Substitutions in a nanobody against a Haladaptatus DUF7344 protein

The target is a DUF7344 domain-containing protein from Haladaptatus: MAQHQRPSLPLSEACQILSSHYRRQLLCYLQTKDADVANLDELVTHIHKKSKRETTPEQVRILLIHTHIPKLADYGVIEFDRRNKDIRYRDGTKLEDFLELLPAHTHST

The starting binder is a nanobody (VHH): DVQLVESGGGLVQAGGSLRLSCAASGFTVSEADHYWGRQAPGKGREWVSDIWRDGDSIWYASSVKGRFTISRDNAKNTLYLQMNNLKPEDTALYYCVKAPGMVFSSSGTVWGQGTQVTVSS

Predicted structure:
């Protein structure tokens, strides 16, 4: 039992997932939501507010839909219900595992 | 079997127009989200335009906005891409895609084989 705690692959996958500003913002925002669910439209608005001024909400939406949401889903971190546009954190403990691996103690430079 | 079959490609002079069709079979187009993509020779796939099942969620890549129009005819179970003011850089294999309703992986995605568009100057 103790020998199966956290194989080295979860760390390397966590680093890949967290290497993108968009993916970090998406995951952090989900953590603030009740039941870890956010609608795509509210997520686009939130991330756009934190983006460079030349970035449009439409550009954020396209990157989330065609790049970042699929990547997070392939890693098993989220699921996306396209019918109602809801993004949900999958397996409620995975975000905490990624945050625990994130160097929260590192300097922010 | 779920299938998407594109047609309407061809050779056209710059400034011209083409309408691509994507005929769906094995499912109802209004029950899924779709997009058009393209792939130019020696380049990666490029997203072109989305139309989602509600019919109102429509988006375009900046390179085609104002020139291309995506649409859907539910009675014919067919998607369209109207391409106006074509440019040589629009030369590519154009394909339509059915996105899965729940995204756990890419396994539910269906691609068409594509239709070639060649724009001469």
């Amino acid at each position: 039992m103790a020998q199966h705690q956290r194989p080295s692959l979860p760390l390397s996958e966590a680093c890949q997932i967290l290497s993108s500003h968009y993916r970090r913002q998406l995951l952090c925002y989900l953590q603030t939501k009740d039941a870890d669910v956010a609608n795509l439209d509210e997520l686009v608005t939130h991330i756009h507010k934190k983006s460079k001024r030349e970035t449009t909400p439409e550009q954020v939406r396209i990157l989330l839909i065609h790049t970042h949401i699929p990547k997070l889903a392939d890693y098993g971190v989220i699921e996306f219900d396209r019918r109602n546009k809801d993004i949900r954190y999958r397996d409620g403990t995975k975000l905490e595992d990624f945050l625990e691996l994130l160097p929260a103690h590192t300097h922010s430079t | 079997d779920v299938q998407l079959v594109e047609s309407g490609g061809g050779l056209v002079q710059a400034g011209g127009s083409l309408r691509l069709s994507c005929a769906a079979s094995g499912f109802t187009v209004s029950e899924a989200d779709h997009y058009w993509g393209r792939q130019a020779p020696g380049k990666g796939r490029e997203w072109v335009s989305d139309i989602w099942r509600d019919g109102d969620s429509i988006w375009y890549a900046s390179s085609v906005k104002g020139r291309f129009t995506i649409s859907r005819d539910n009675a014919k179970n067919t998607l369209y891409l109207q391409m106006n003011n074509l440019k040589p850089e629009d030369t590519a294999l154009y394909y339509c895609v059915k996105a899965p309703g729940m995204v756990f992986s890419s396994s539910g995605t269906v691609w068409g084989q594509g239709t070639q568009v060649t724009v001469s100057s």

The site combines a helical surface, including target Ile62, Ile65 and His66, with a strand from Ile78 to Asp81 that leads into a loop bearing Arg82 and Arg83. The binder's CDR2 and nearby residues face the helical surface, while its CDR3 lies along the strand. Numbering is sequential along each chain and follows no antibody scheme. Every structure and outcome here is computed rather than measured.

1. What happens when Trp52Phe shrinks an aromatic side chain in CDR2? Prediction: the variant is a poorer predicted binder than the starting design. Binder Trp52 lies against target Leu40, Ile65, Arg82 and Lys85. The variant cannot be placed reliably, but a single ring probably spans that patch less well.

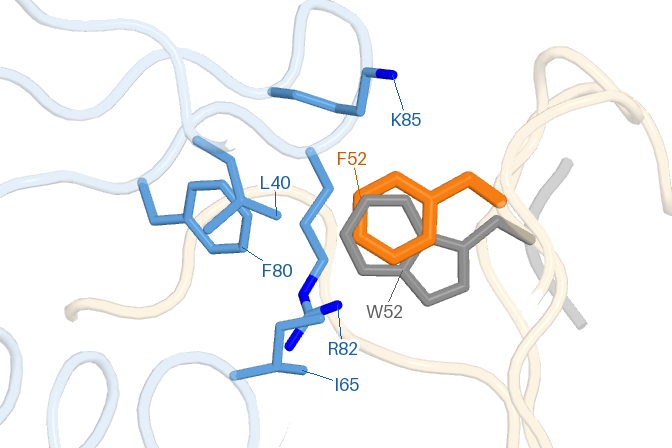
Trp52Phe is shown with the old side chain in gray, the new one in orange, and target Leu40, Ile65, Phe80, Arg82 and Lys85 in blue. These views use one predicted model apiece and draw its polar contacts as dashes; some don't hold up in repeat predictions, and the text doesn't count them.

2. How does an acid fare at the same position, in Trp52Glu? Prediction: the modelled interaction gets much weaker, and no clear binding mode emerges. Although target Arg82 and Lys85 offer opposite charges, glutamate presumably cannot replace the broad ring that covers target Leu40 and Ile65.

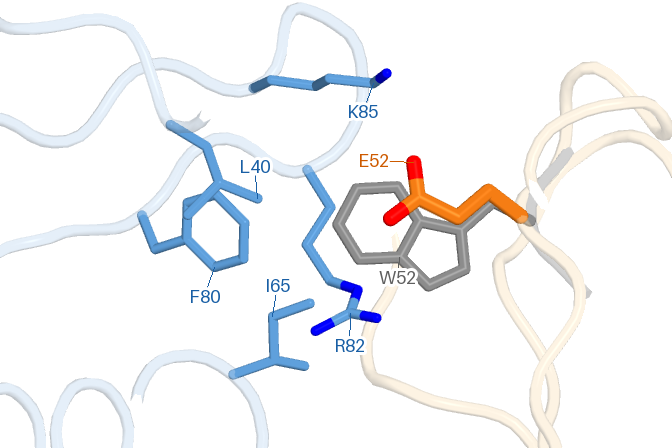
Trp52Glu is overlaid on the earlier pose beside target Leu40, Ile65, Arg82 and Lys85.

3. What does Met102Arg do in CDR3? Prediction: it gives a far poorer predicted binder. Binder Met102 rests against target Asp81, so a salt bridge might seem within reach, yet the complex becomes uncertain. A nearby opposite charge is apparently not enough to make arginine fit.

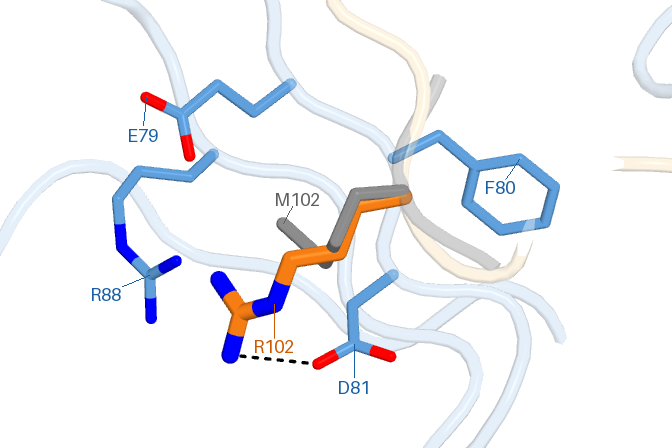
Met102Arg appears with target Glu79, Phe80, Asp81 and Arg88.

4. What if Asp50Gly removes a CDR2 side chain? Prediction: the modelled interaction gets far weaker. Binder Asp50 hydrogen-bonds to target His66, and glycine has no side chain to offer it. Losing that bond is a likely cause, though the new contacts cannot be read with confidence.

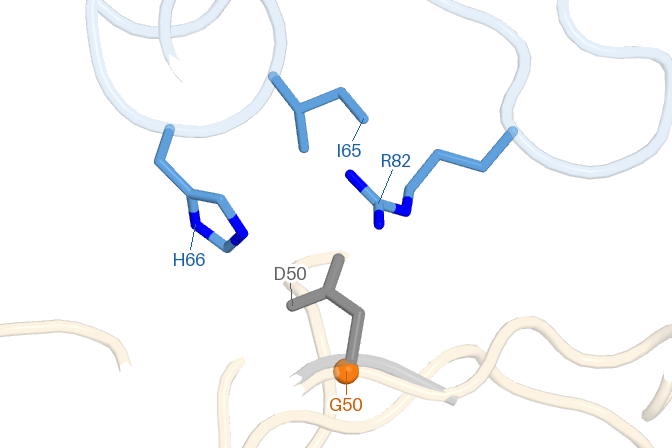
Asp50Gly is laid onto the earlier pose near target Ile65, His66 and Arg82.

5. How does Asp50Gln + Trp59Tyr + Ser106Lys compare? Prediction: this is a much poorer predicted binder, with no dependable placement. In CDR2, the substitutions alter the partner of target His66 and the ring against target Glu58, Arg61 and Ile62. In CDR3, lysine replaces a serine that only grazes target Asp74. This round cannot separate their effects.

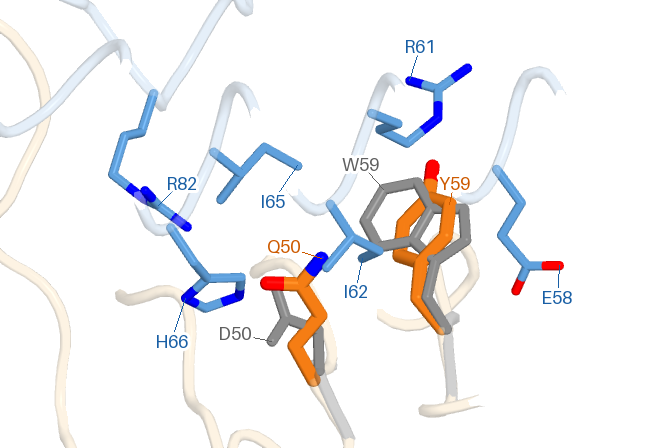
Trp59Tyr and Asp50Gln are overlaid on the earlier pose with target Glu58, Arg61, Ile62 and His66.

6. What about Trp59Tyr alone? Prediction: the modelled interaction gets much weaker, and its geometry is unresolved. Tyrosine may cover target Ile62 and the long side chains of Glu58 and Arg61 less fully than tryptophan does.

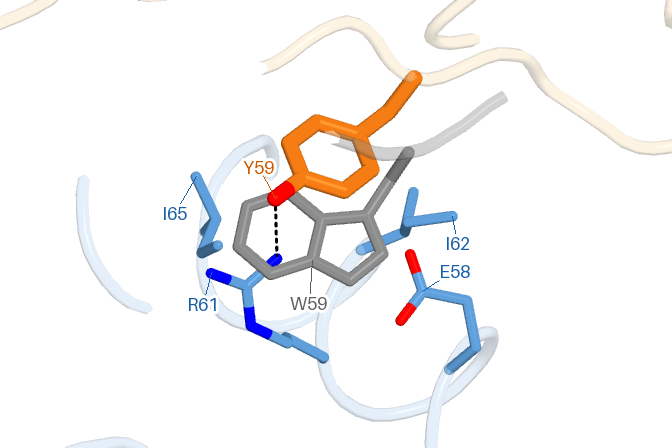
Trp59Tyr is shown with target Glu58, Arg61, Ile62 and Ile65.

7. Where does Ser105Gly, in CDR3, leave the design? Prediction: it becomes a far poorer predicted binder, with an uncertain orientation. Binder Ser105 only brushes target Asp74, so the contacts do not explain the size of the loss. Glycine may make the loop too flexible.

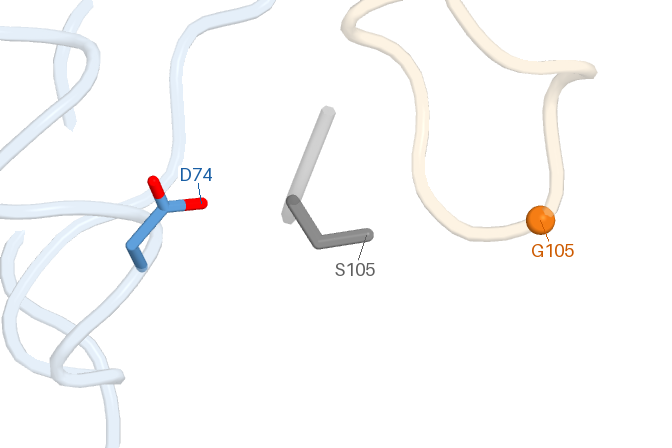
Ser105Gly is laid onto the earlier pose next to target Asp74.

8. What comes of Tyr35Asn + Arg53Glu + Phe104Gln, one substitution in each CDR? Prediction: the modelled interaction gets far weaker. The original residues touch target His66, Arg83 and Glu79, respectively. Glutamate could relieve repulsion between binder Arg53 and target Arg82, but two aromatic rings disappear at the same time. The new arrangement is unclear, and no single substitution can be blamed.

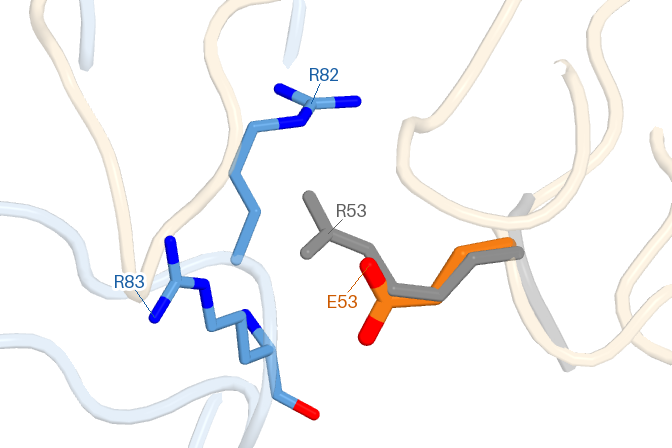
Arg53Glu is overlaid on the earlier pose with target Arg82 and Arg83.

9. How does a neutral, polar side chain do in Met102Asn? Prediction: the result is a much poorer predicted binder that cannot be positioned reliably. Together with round 3, this suggests that binder position 102 needs nonpolar surface, even beside the acidic target Asp81.

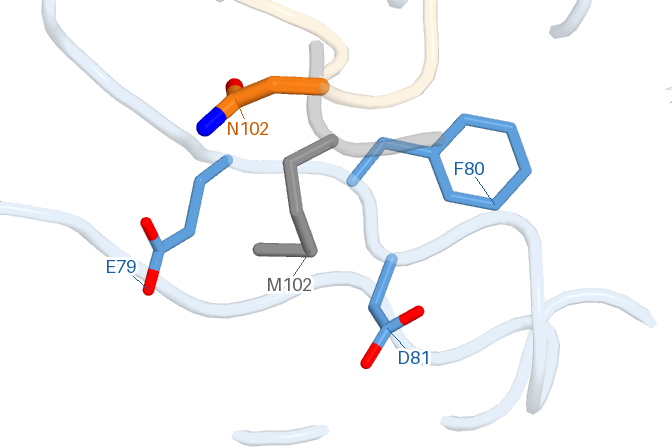
Met102Asn is laid onto the earlier pose beside target Glu79, Phe80 and Asp81.

10. What is the effect of Trp59Tyr + Gly101Asp + Met102Phe? Prediction: the modelled interaction gets stronger, and this variant replaces the starting design as the current lead. Binder Tyr59 keeps the same helical neighbours, and Phe102 still meets target Asp81. In CDR3, Asp101 retains the backbone hydrogen bond to target Arg82 and adds contact with Arg83, while binder Trp52 loses touch with Arg82. Because Trp59Tyr alone is harmful, the gain probably comes from the CDR3 pair, perhaps through placing an acid beside a basic loop.

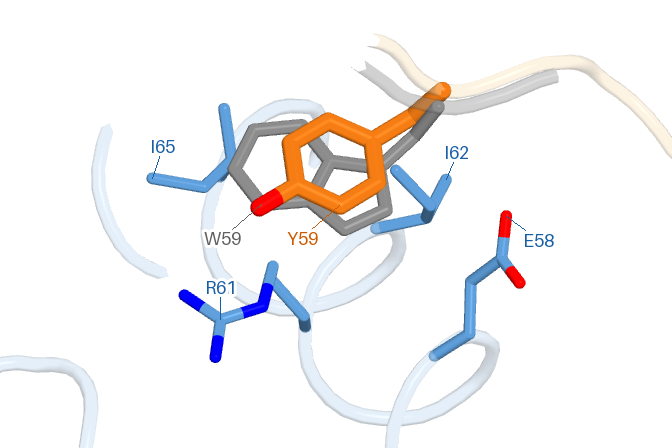
Trp59Tyr appears among target Glu58, Arg61, Ile62 and Ile65.

11. What happens when Tyr59Trp restores the original CDR2 ring? Prediction: the variant is a better predicted binder and becomes the current lead, keeping Asp101 and Phe102. Both rings contact target Glu58, Arg61 and Ile62, so no new partner explains the gain. As round 6 suggests, the larger ring may simply cover them better.

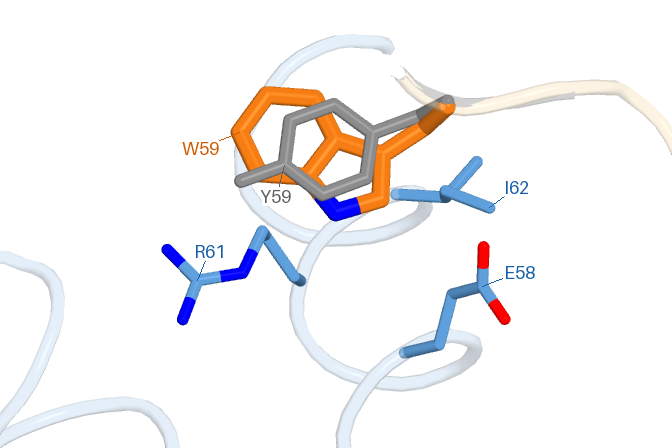
Tyr59Trp is shown against target Glu58, Arg61 and Ile62.

12. And if Asp101Gly restores the CDR3 glycine? Prediction: the modelled interaction gets much weaker, leaving the docking in doubt. This isolates binder Asp101 as important when Phe102 is present. Glycine can also make the backbone bond to target Arg82, so aspartate's advantage plausibly lies in its contact with target Arg83, its charge or a less mobile loop.

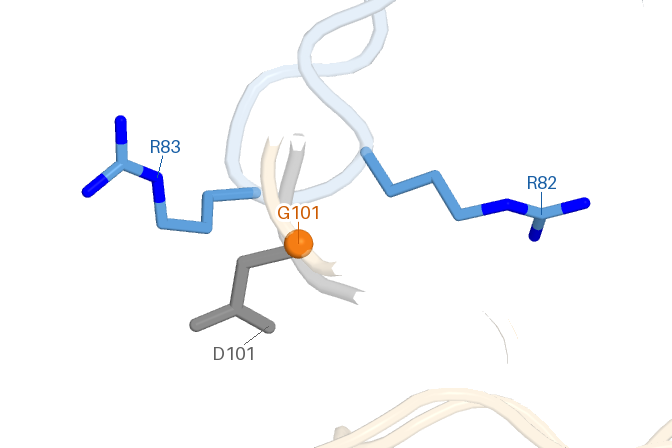
Asp101Gly appears beside target Arg82 and Arg83.

13. How does Tyr35Gln + Ser57Glu + Val103Met, spread across the CDRs, fare? Prediction: it is a far poorer predicted binder than the current lead. Binder Gln35 still touches target His66, and Glu57 forms salt bridges with target Arg61 and Lys85, where serine only skims Lys85. Binder Met103 keeps the backbone bond and contact with target Phe80 but trades Arg82 for Pro70 and Ala73. Elsewhere, binder Ser105 gains a backbone bond to target Ala73, Ser106 loses one to target Asp74, and Arg53 no longer sits close to target Arg82. Much of this looks favorable, so the contacts do not readily explain the outcome.

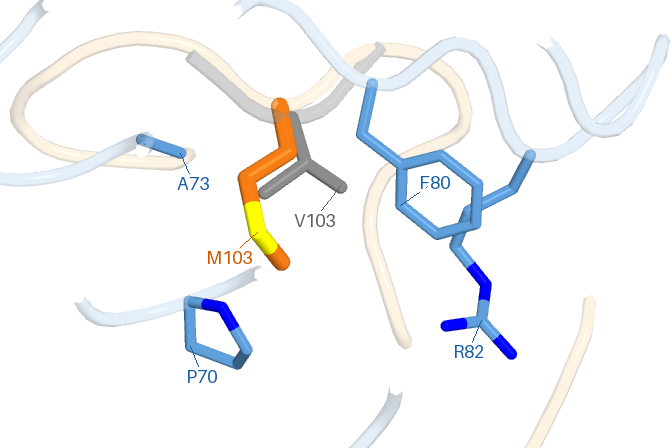
Val103Met is shown with target Pro70, Ala73, Phe80 and Arg82.

14. What follows from Trp52Tyr + Phe102Trp + Ser106Arg? Prediction: the modelled interaction gets far weaker, with no trustworthy structure. The ring over target Leu40 and Ile65 shrinks, the ring against target Asp81 and Arg83 grows, and arginine replaces a serine that has a backbone hydrogen bond with target Asp74. Round 1 makes binder position 52 a suspect, but any of these could contribute.

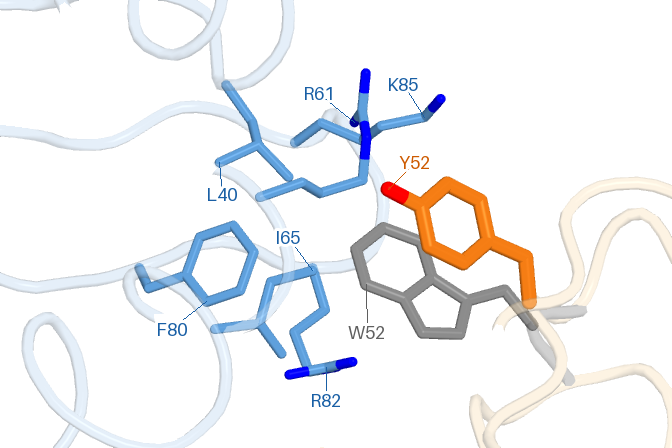
Trp52Tyr is overlaid on the earlier pose near target Leu40, Ile65, Arg82 and Lys85.

15. What does Asp33Tyr do in CDR1? Prediction: it yields a much poorer predicted binder whose placement is unsettled. Binder Asp33 lies against target Arg82 and forms a salt bridge with it. Tyrosine is bulky and neutral, so lost charge pairing or crowding could be responsible.

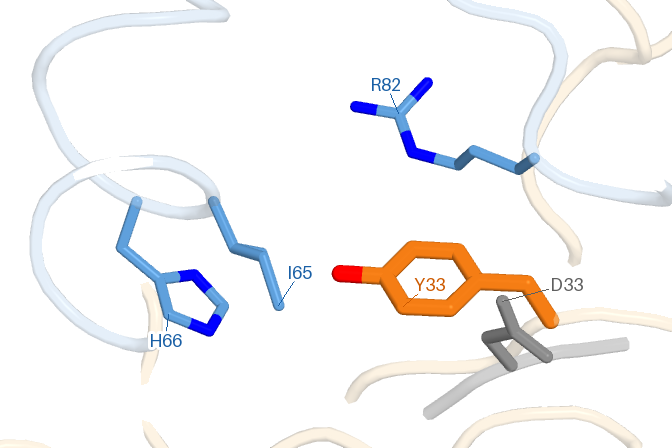
Asp33Tyr appears with target Ile65, His66 and Arg82.

16. What if Phe104Leu exchanges a CDR3 ring for a branched side chain? Prediction: the modelled interaction stays about the same, and the current lead keeps Phe104. Either residue contacts target Glu79, which suggests that nonpolar bulk serves here without an aromatic ring.

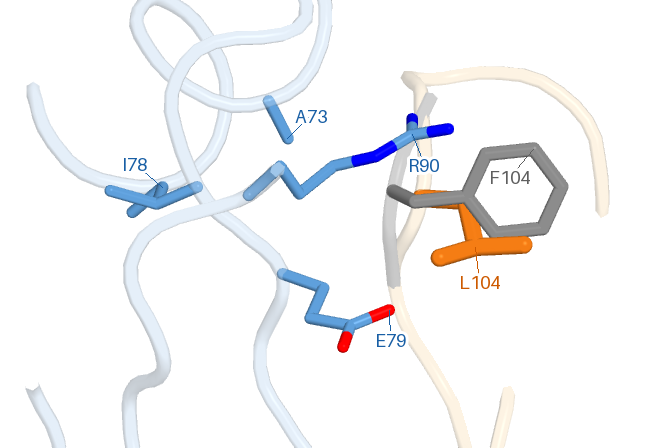
Phe104Leu is shown beside target Ala73, Ile78, Glu79 and Arg90.

17. How does the neighbouring position respond to Val103Pro? Prediction: the modelled interaction gets much weaker, and the complex is poorly defined. Binder Val103 touches target Phe80 and Arg82 and pairs with the backbone of Phe80. Proline lacks an amide hydrogen and constrains the chain, which probably disrupts that pairing.

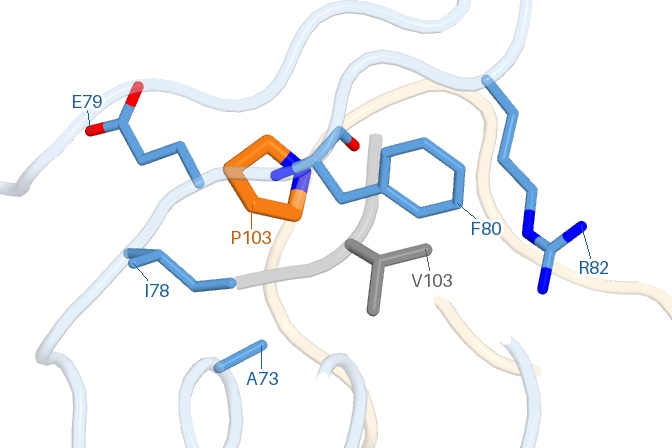
Val103Pro appears with target Ile78, Glu79, Phe80 and Arg82.

18. What results when Ser105Gln lengthens a polar CDR3 side chain? Prediction: this is a better predicted binder, and it becomes the current lead. Where serine hardly reaches target Ala73 and Asp74, glutamine makes a backbone-to-backbone hydrogen bond with Ala73 and rests against Gly76. Binder Phe102 also gains contact with target Glu79, and Phe104 with target Gly76 and Ile78. The loop seems to settle more closely along the strand.

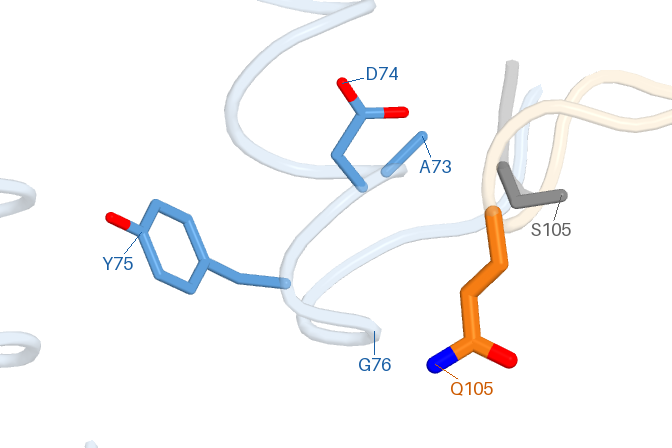
Ser105Gln is shown with target Ala73, Asp74, Tyr75 and Gly76.

19. What does another CDR3 acid bring, in Ala99Asp? Prediction: the modelled interaction gets far weaker, and the new contacts are uncertain. Binder Ala99 sits against target Arg82, which already pairs with binder Asp33. A larger, charged side chain may crowd that spot or repel the acid already there.

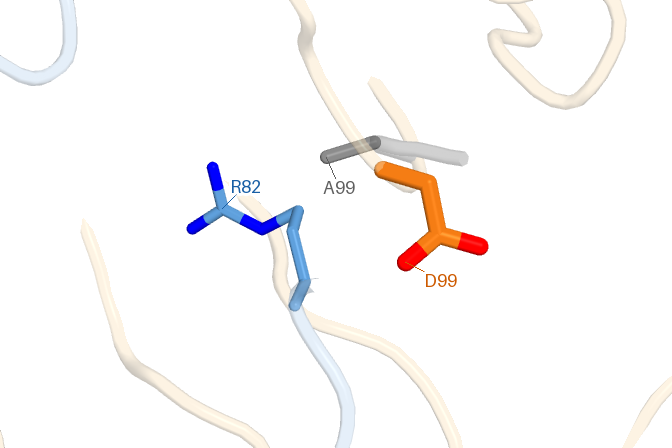
Ala99Asp is laid onto the earlier pose next to target Arg82.

The best design overall comes from round 18 and carries Gly101Asp + Met102Phe + Ser105Gln. It is a far better predicted binder than the start, and its interface is modelled with moderate confidence.

Its sequence is: DVQLVESGGGLVQAGGSLRLSCAASGFTVSEADHYWGRQAPGKGREWVSDIWRDGDSIWYASSVKGRFTISRDNAKNTLYLQMNNLKPEDTALYYCVKAPDFVFQSSGTVWGQGTQVTVSS

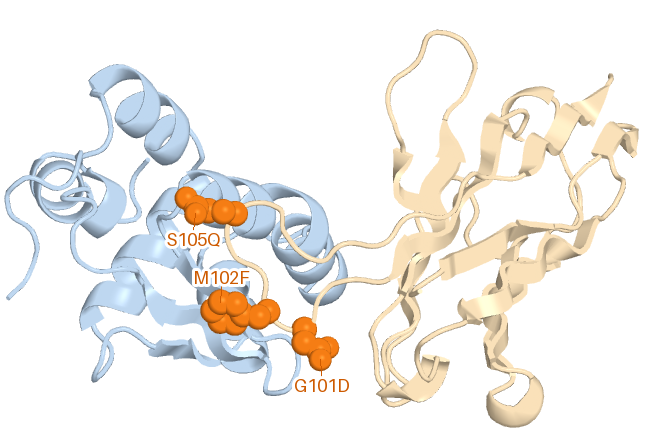
The whole final complex shows the target in pale blue, the binder in pale orange, and the side chains that differ from the start as orange spheres.

What does this target want from a binder? Over its helical surface, the predictions favor broad tryptophan rings at binder positions 52 and 59. They also favor Asp50 as a hydrogen-bond partner for target His66, which binder Tyr35 and framework Trp47 contact as well. At the target's Arg82 and Arg83 loop, they favor binder aspartates at 33 and 101, with a small alanine at 99.

Along the target's strand, the predictions favor a CDR3 that pairs through its backbone, with a nonpolar residue such as phenylalanine at 102, valine at 103, phenylalanine or leucine at 104, and glutamine at 105. They argue against smaller rings at 52 and 59, glycine at 50, 101 or 105, tyrosine at 33, and proline at 103. They also disfavor glutamate at 52, aspartate at 99 and arginine at 102, even though each has an opposite charge nearby on the target.